User: The target is an Escherichia coli DUF4754 family protein. What chemical problem does its surface pose?

Target sequence: MNNHYKQLVNLLLERHSFSLAKTNGENKTAADNSLILGLSGLQRAAFCADDSEALTEINELISQMDIDGYIQPYNLAVV

Starting minibinder: SYISLVKSPGNILLFIVIDDDNVDRVIEEKVEKLSEELKREFPGAEFILRSKPILVSKDGKIRAHRVAIRVKGADVERVAGFIMLKLLN

Predicted complex (target, then binder):
Amino acid sequence: MNNHYKQLVNLLLERHSFSLAKTNGENKTAADNSLILGLSGLQRAAFCADDSEALTEINELISQMDIDGYIQPYNLAVV
Amino acid sequence: SYISLVKSPGNILLFIVIDDDNVDRVIEEKVEKLSEELKREFPGAEFILRSKPILVSKDGKIRAHRVAIRVKGADVERVAGFIMLKLLN
């Protein structure tokens, strides 16, 4: 998956973390649903672009969130 | 009803739309039955299934669910094929 997708995933994770912090976790169900919606949008974009690597990797992220309740952010170099 | 899936190494996302009178019970029964059938068909493999609602119609008769399935010790392609056969008839 190219770094543009990884950057977008990290932005969604940052938004999710900020939303939880703002409410001290009281909105967890809504915040999780919003994160999954954003990831599903990226997955659709990958499908439309015929990017099978991004499609499968985003599928993994959604699965990790559903099963583990956590997604590890990508470690991207800031240049 | 409608069923589709997306595969990746070690995971399957299953999307189910059900139109049935007894909506909550039907989803729980399908997921539980699927879990038992997977264990039977792929002995020695490990499965974790989590069902999350996506949509419930106002009258409660139409539901969409996402079922995340983690697969360890079995070929994801074979598992996905089995799931489709069981859920589509």

Model: The site is helical and mixes acidic and polar side chains with hydrophobic ones. Water already satisfies the polar groups, so a binder has to compensate for any water it displaces. All structures and binding outcomes here are computational estimates, and none has been measured. Each candidate changes the parent, meaning the best binder so far.

User: Would leucine 13 to phenylalanine, in the second strand, make the binder better?

Model: The starting design has no reliable placement on the target, so its residues have no known partners. This change probably doesn't help; the prediction is worse, with no contacts to explain why.

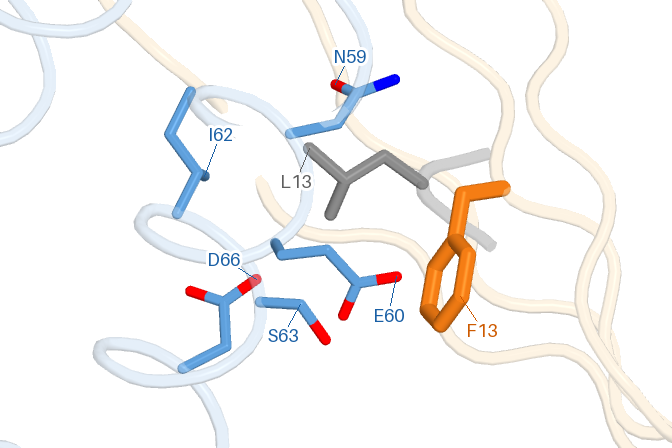
Leucine 13 to phenylalanine, with the old side chain gray, the new one orange, and target Asn59, Glu60, Ile62, Ser63 and Asp66 blue. The close-ups each come from a single predicted structure, whose polar contacts are dashed; the description keeps to bonds found in a majority of the models.

User: Would alanine 68 to phenylalanine, in the fourth strand, outcompete the parent?

Model: No, it is predicted to lose. The ring may be too bulky, but this candidate cannot be placed reliably either.

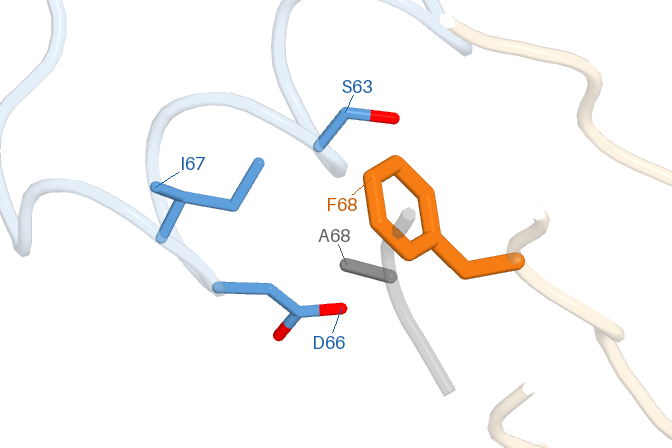
Alanine 68 to phenylalanine, with target Ser63, Asp66 and Ile67.

User: Give a verdict on serine 8 to proline, in the first strand: tighter, looser or the same?

Model: Looser, as modelled, and still without a settled position. Proline removes both a hydroxyl and a backbone hydrogen-bond donor, and either might matter.

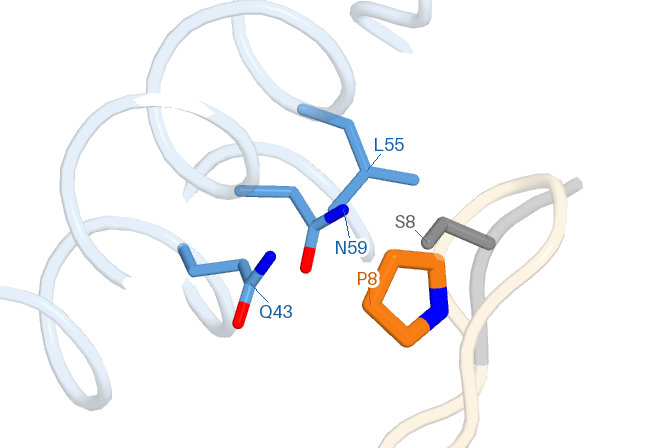
Serine 8 to proline, with the old binder laid onto the new pose beside target Gln43, Leu55 and Asn59.

User: Does binding get worse or better with leucine 13 to isoleucine?

Model: Worse, the prediction suggests. The side chain only moves its branch point, and no dependable contacts account for the loss.

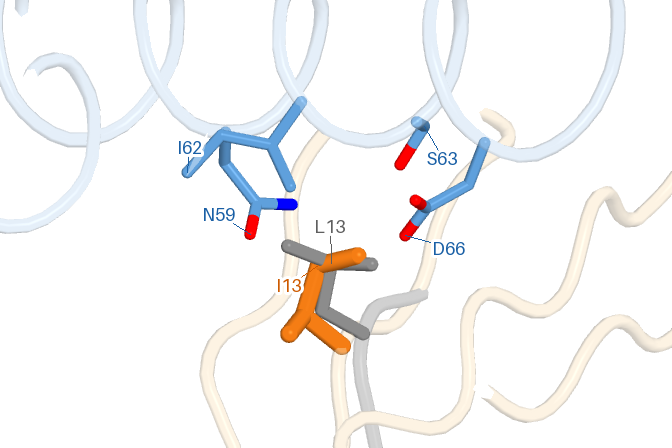
Leucine 13 to isoleucine, with target Asn59, Ile62, Ser63 and Asp66.

User: Would leucine 87 to arginine, in the second helix, improve the binder?

Model: Probably not; predicted binding looks unchanged. Trading a hydrophobic side chain for a charged one leaves the docking uncertain, and the parent stays.

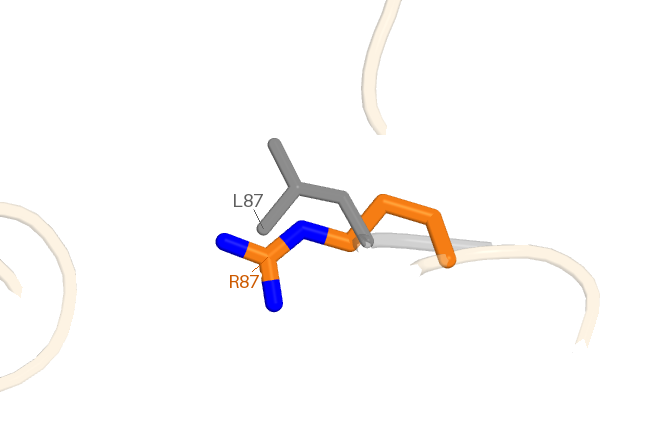
Leucine 87 to arginine, with no target residue close enough to draw.

User: Would isoleucine 69 to alanine, in the fourth strand, beat the parent?

Model: No, it is expected to lose. Alanine favors strands less and might weaken the fold, though no trustworthy complex supports that guess.

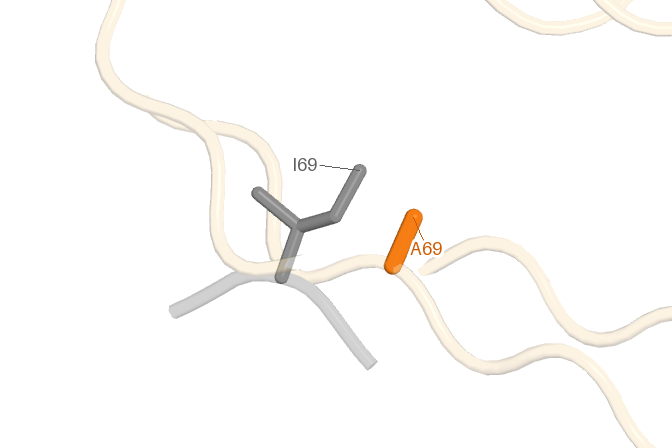
Isoleucine 69 to alanine, with no target residue nearby.

User: What is the verdict on lysine 52 to serine, in the third strand?

Model: Looser, by prediction. A long, positive side chain is gone, but the binder's position is too uncertain to name a lost partner.

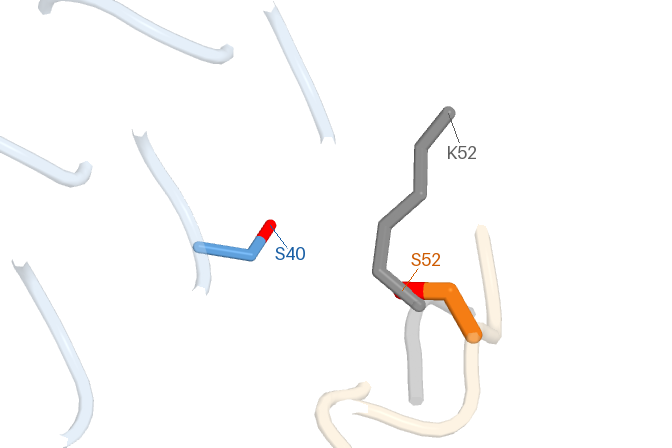
Lysine 52 to serine, with the old binder laid onto the new pose beside target Ser40.

User: Is binding worse or better with leucine 13 to valine?

Model: Most likely worse, as computed, with the placement still unresolved. Larger, equal-sized and smaller hydrophobic replacements all trail leucine, which suggests that its particular shape matters.

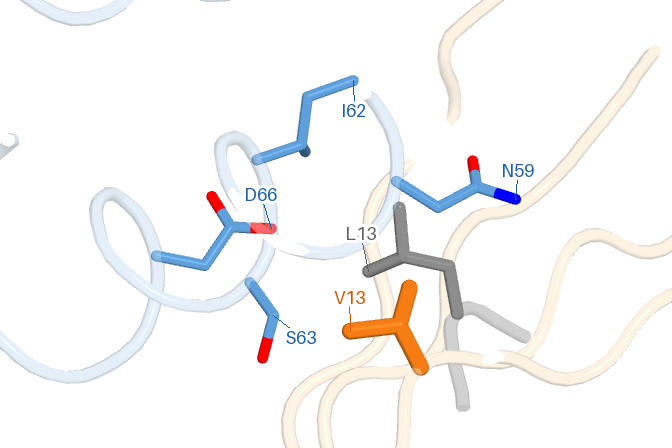
Leucine 13 to valine, with target Asn59, Ile62, Ser63 and Asp66.

User: Would combining leucine 13 to valine, phenylalanine 15 to aspartate and valine 17 to glutamate, all in the second strand, help?

Model: Probably not; the prediction is worse and gives no firm pose. The acids could disturb hydrophobic packing, but the valine is already unfavorable alone.

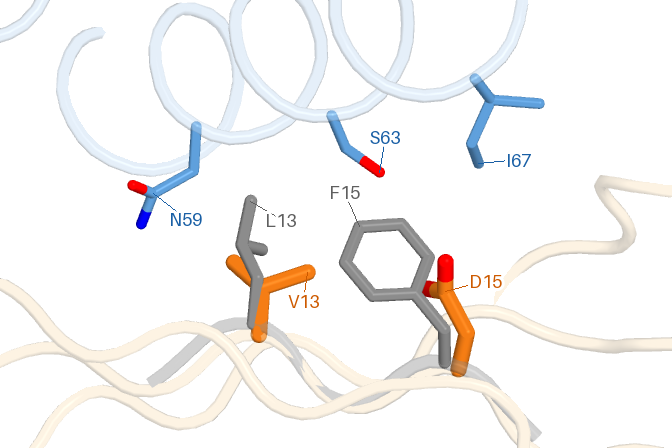
Leucine 13 to valine and phenylalanine 15 to aspartate, with the old binder laid onto the new pose beside target Asn59, Ser63 and Ile67.

User: Would valine 6 to isoleucine, isoleucine 16 to glycine and isoleucine 54 to glutamine, across the first three strands, together outcompete the parent?

Model: Yes, by a large predicted margin, and this candidate becomes the parent. It now has a credible pose, with binder Ile6 resting against target Gln43 and Asn59, while binder Gly16 and Gln54 make no lasting target contact. Isoleucine's extra carbon may improve the fit, but no single change can take the credit.

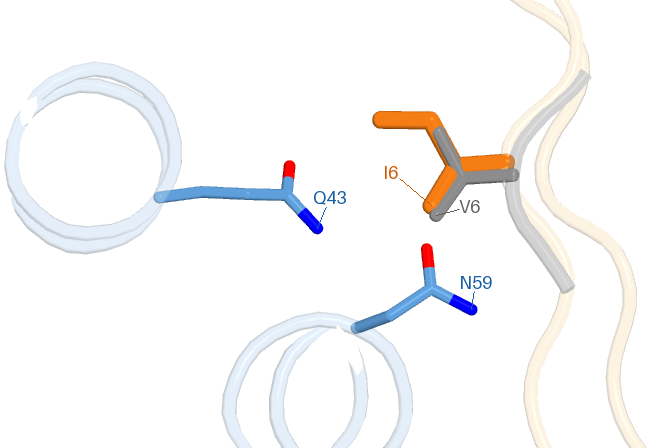
Valine 6 to isoleucine, with target Gln43 and Asn59.

User: Tighter, looser or the same for serine 4 to alanine, in the first strand?

Model: Binder Ser4 has no consistent target partner. Predicted binding is tighter, so the change is carried forward. Alanine has no steady partner either, so the contacts don't explain the gain.

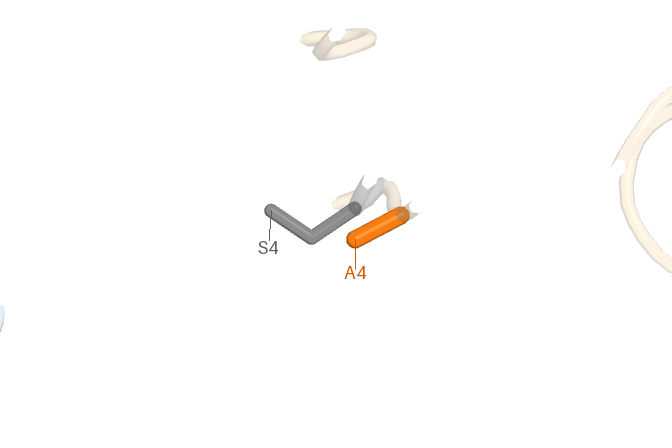
Serine 4 to alanine, with no target residue within drawing range.

User: Does lysine 52 to aspartate worsen or improve binding?

Model: In this parent, Lys52 lies against target Asp66. Binding is predicted to be far worse, and the candidate loses its defined pose. Repulsion between the acids is a plausible cause, and the earlier loss with serine also fits a preference for positive charge here.

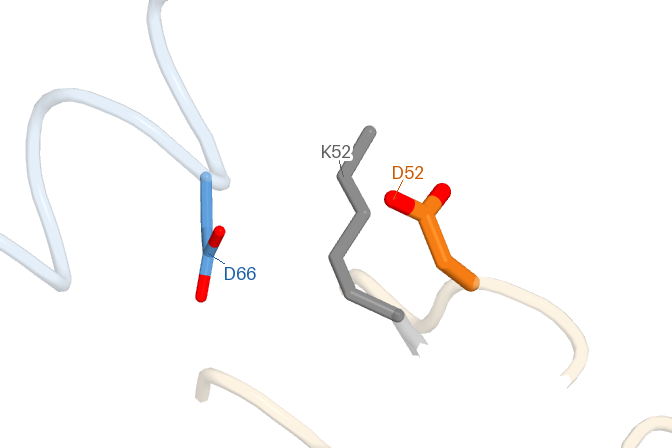
Lysine 52 to aspartate, with the candidate laid onto the parent's pose beside target Asp66.

User: Would glycine 10 to arginine, in a loop, make the binder better?

Model: Binder Gly10 only grazes target Glu60. Probably, yes: the prediction improves, and this becomes the parent. Arg10 forms a salt bridge and a backbone hydrogen bond with Glu60. Binder Pro9 gains packing against that same glutamate, and binder Asn11 a backbone hydrogen bond to it. Binder Ala68 now meets target Ser63, while Ile6 loses target Gln43. The gain plausibly comes from the whole loop gathering around one acid.

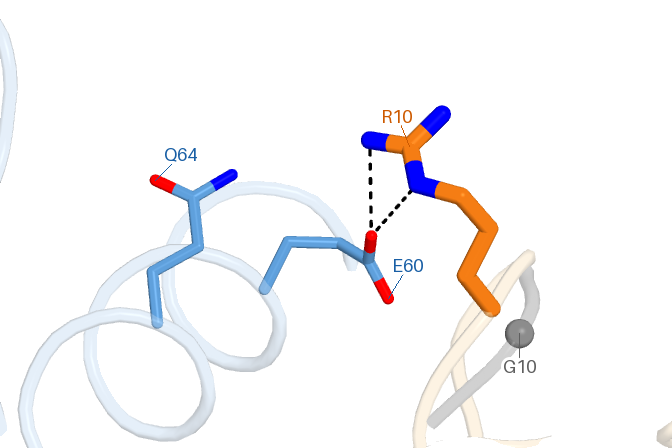
Glycine 10 to arginine, with target Glu60 and Gln64.

User: Would serine 8 to alanine win against the parent?

Model: Binder Ser8 nestles against target Thr56, Asn59 and Glu60, hydrogen-bonding to the latter two. The candidate is predicted to lose heavily. Ala8 touches only Glu60, which also loses its packing with binder Pro9 and its backbone hydrogen bonds from Arg10 and Asn11. The serine hydroxyl seems to organize the neighboring loop as well as bond to the target.

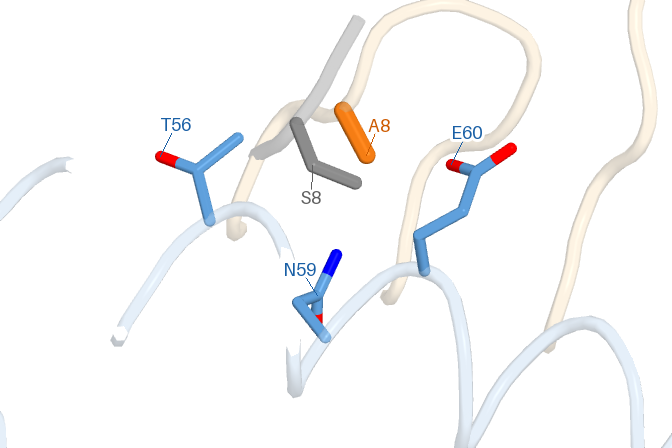
Serine 8 to alanine, with target Thr56, Asn59 and Glu60.

User: Give a verdict on isoleucine 6 to tyrosine.

Model: Binder Ile6 meets target Asn59 through packing and a backbone hydrogen bond. Modelled binding is far looser. Tyrosine keeps the packing but loses the bond, and binder Ser8 loses its hold on target Thr56 and Asn59, although binder Arg66 gains packing against target Asp66. The large ring may push the first strand out of position.

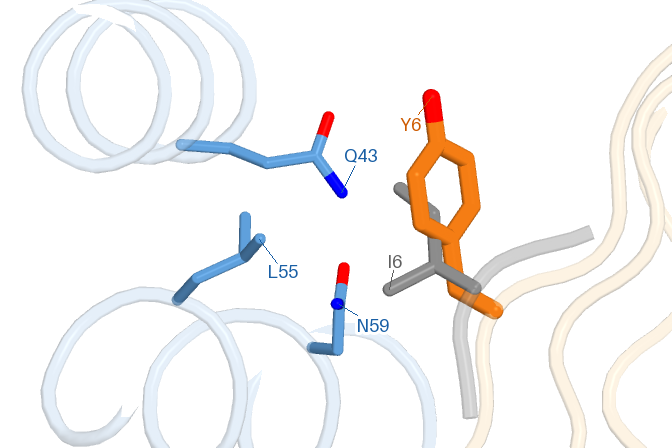
Isoleucine 6 to tyrosine, with target Gln43, Leu55 and Asn59.

User: Is arginine 10 to glutamate worse or better for binding?

Model: Binder Arg10 holds target Glu60 by a salt bridge and a backbone hydrogen bond. The expected result is worse. The backbone bond survives, but two negative charges now sit close together, which probably explains the loss.

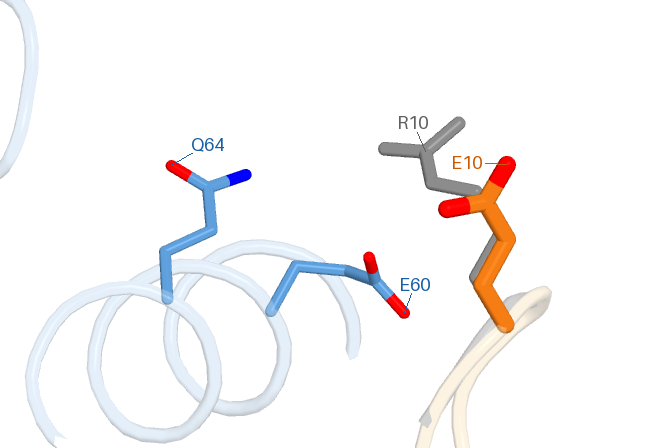
Arginine 10 to glutamate, with target Glu60 and Gln64.

User: Would arginine 66 to lysine, in the fourth strand, be an improvement?

Model: Binder Arg66 leans on target Ile36 and forms a salt bridge with target Asp66. Probably not; the prediction is far worse. Lysine retains the bridge but loses Ile36, suggesting that arginine's reach and flat guanidinium group matter beyond its charge.

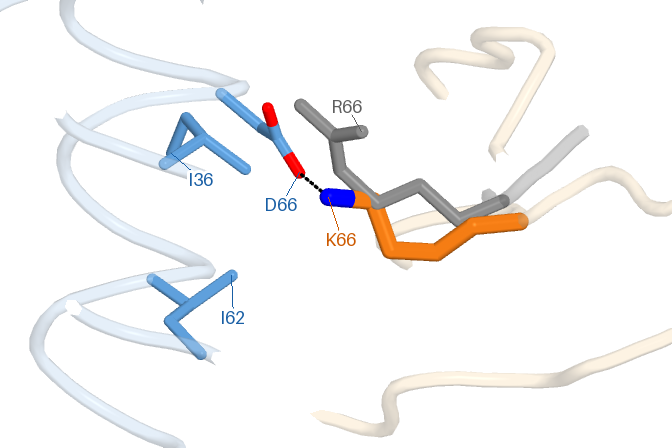
Arginine 66 to lysine, with target Ile36, Ile62 and Asp66.

User: Would proline 9 to arginine, in the loop, outcompete the parent?

Model: Binder Pro9 sits against target Glu60. No, the candidate is predicted to fall far behind. Arg9 makes a salt bridge to target Glu57 and a backbone hydrogen bond to Glu60, but binder Arg10 loses its own bridge. Proline's rigidity may hold the loop in a shape worth more than the new contacts.

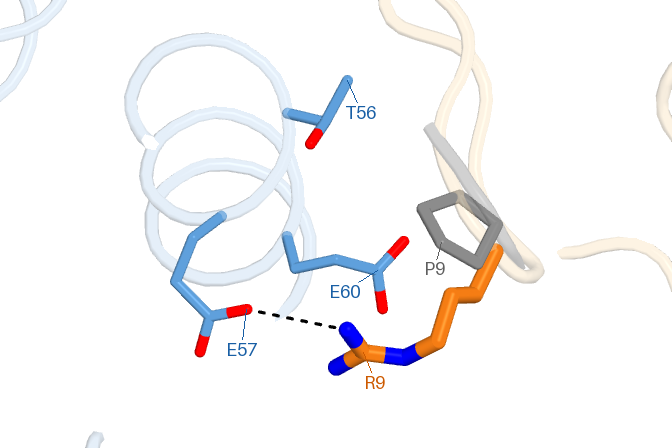
Proline 9 to arginine, with target Thr56, Glu57 and Glu60.

User: Tighter, looser or the same with serine 8 to tyrosine, arginine 50 to lysine and arginine 70 to tyrosine together?

Model: Binder Ser8 touches target Thr56 and bonds to Asn59 and Glu60. Arg50, in the binder's third strand, lies against target Asp66 and Ile67. Arg70, in its fourth, touches Ile67 and pairs with target Asp68. Predicted binding is far looser, and no reliable pose remains. Crowding at position 8 or loss of the arginine contacts could contribute, but their effects cannot be separated.

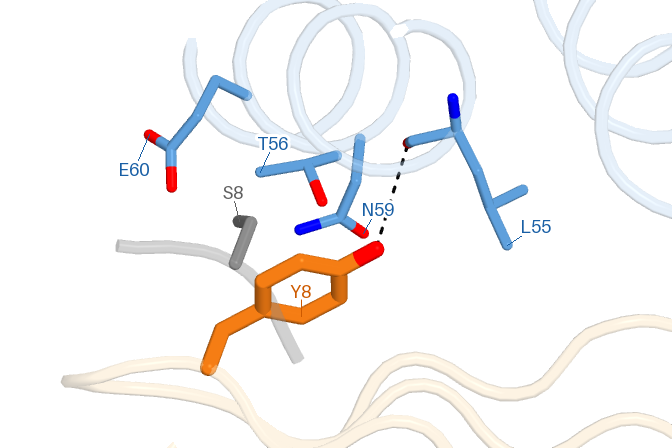
Serine 8 to tyrosine, with target Leu55, Thr56, Asn59 and Glu60.

User: Which design is best overall, and what does this target want from a binder?

Model: The best design carries serine 4 to alanine, valine 6 to isoleucine, glycine 10 to arginine, isoleucine 16 to glycine and isoleucine 54 to glutamine. It is predicted to bind far better than the start, with a confidently modelled interface.

Final sequence: SYIALIKSPRNILLFGVIDDDNVDRVIEEKVEKLSEELKREFPGAEFILRSKPQLVSKDGKIRAHRVAIRVKGADVERVAGFIMLKLLN

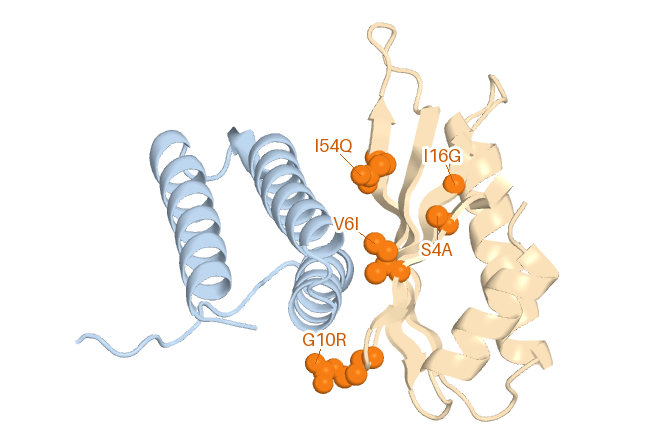
The whole final complex, with the target pale blue, the binder pale orange and side chains that differ from the start as orange spheres.

The predictions favor two groups of contacts. Around target Asn59 and Glu60, the binder does best with a moderately sized hydrophobic Ile6, a small hydrogen-bonding Ser8, a rigid Pro9 and a positive Arg10, supported by hydrogen bonds from Asn11. Binder Leu13 fits against target Asn59 and Ile62.

Around target Asp66, Ile67 and Asp68, they favor long, positive side chains that also offer packing: binder Arg50, Lys52, Arg66 and Arg70, with Arg66 reaching target Ile36 and a small Ala68 close against the helix. Binder Asn11, Arg50 and Arg70 are never changed alone, so their roles rest mainly on modelled contacts.

The predictions argue against acids at binder positions 10 and 52, aromatic rings at 6 and 68, and replacing Ser8, Pro9 or Leu13. Even a swap that keeps the charge, such as lysine at 66, can give up a shape this surface appears to need.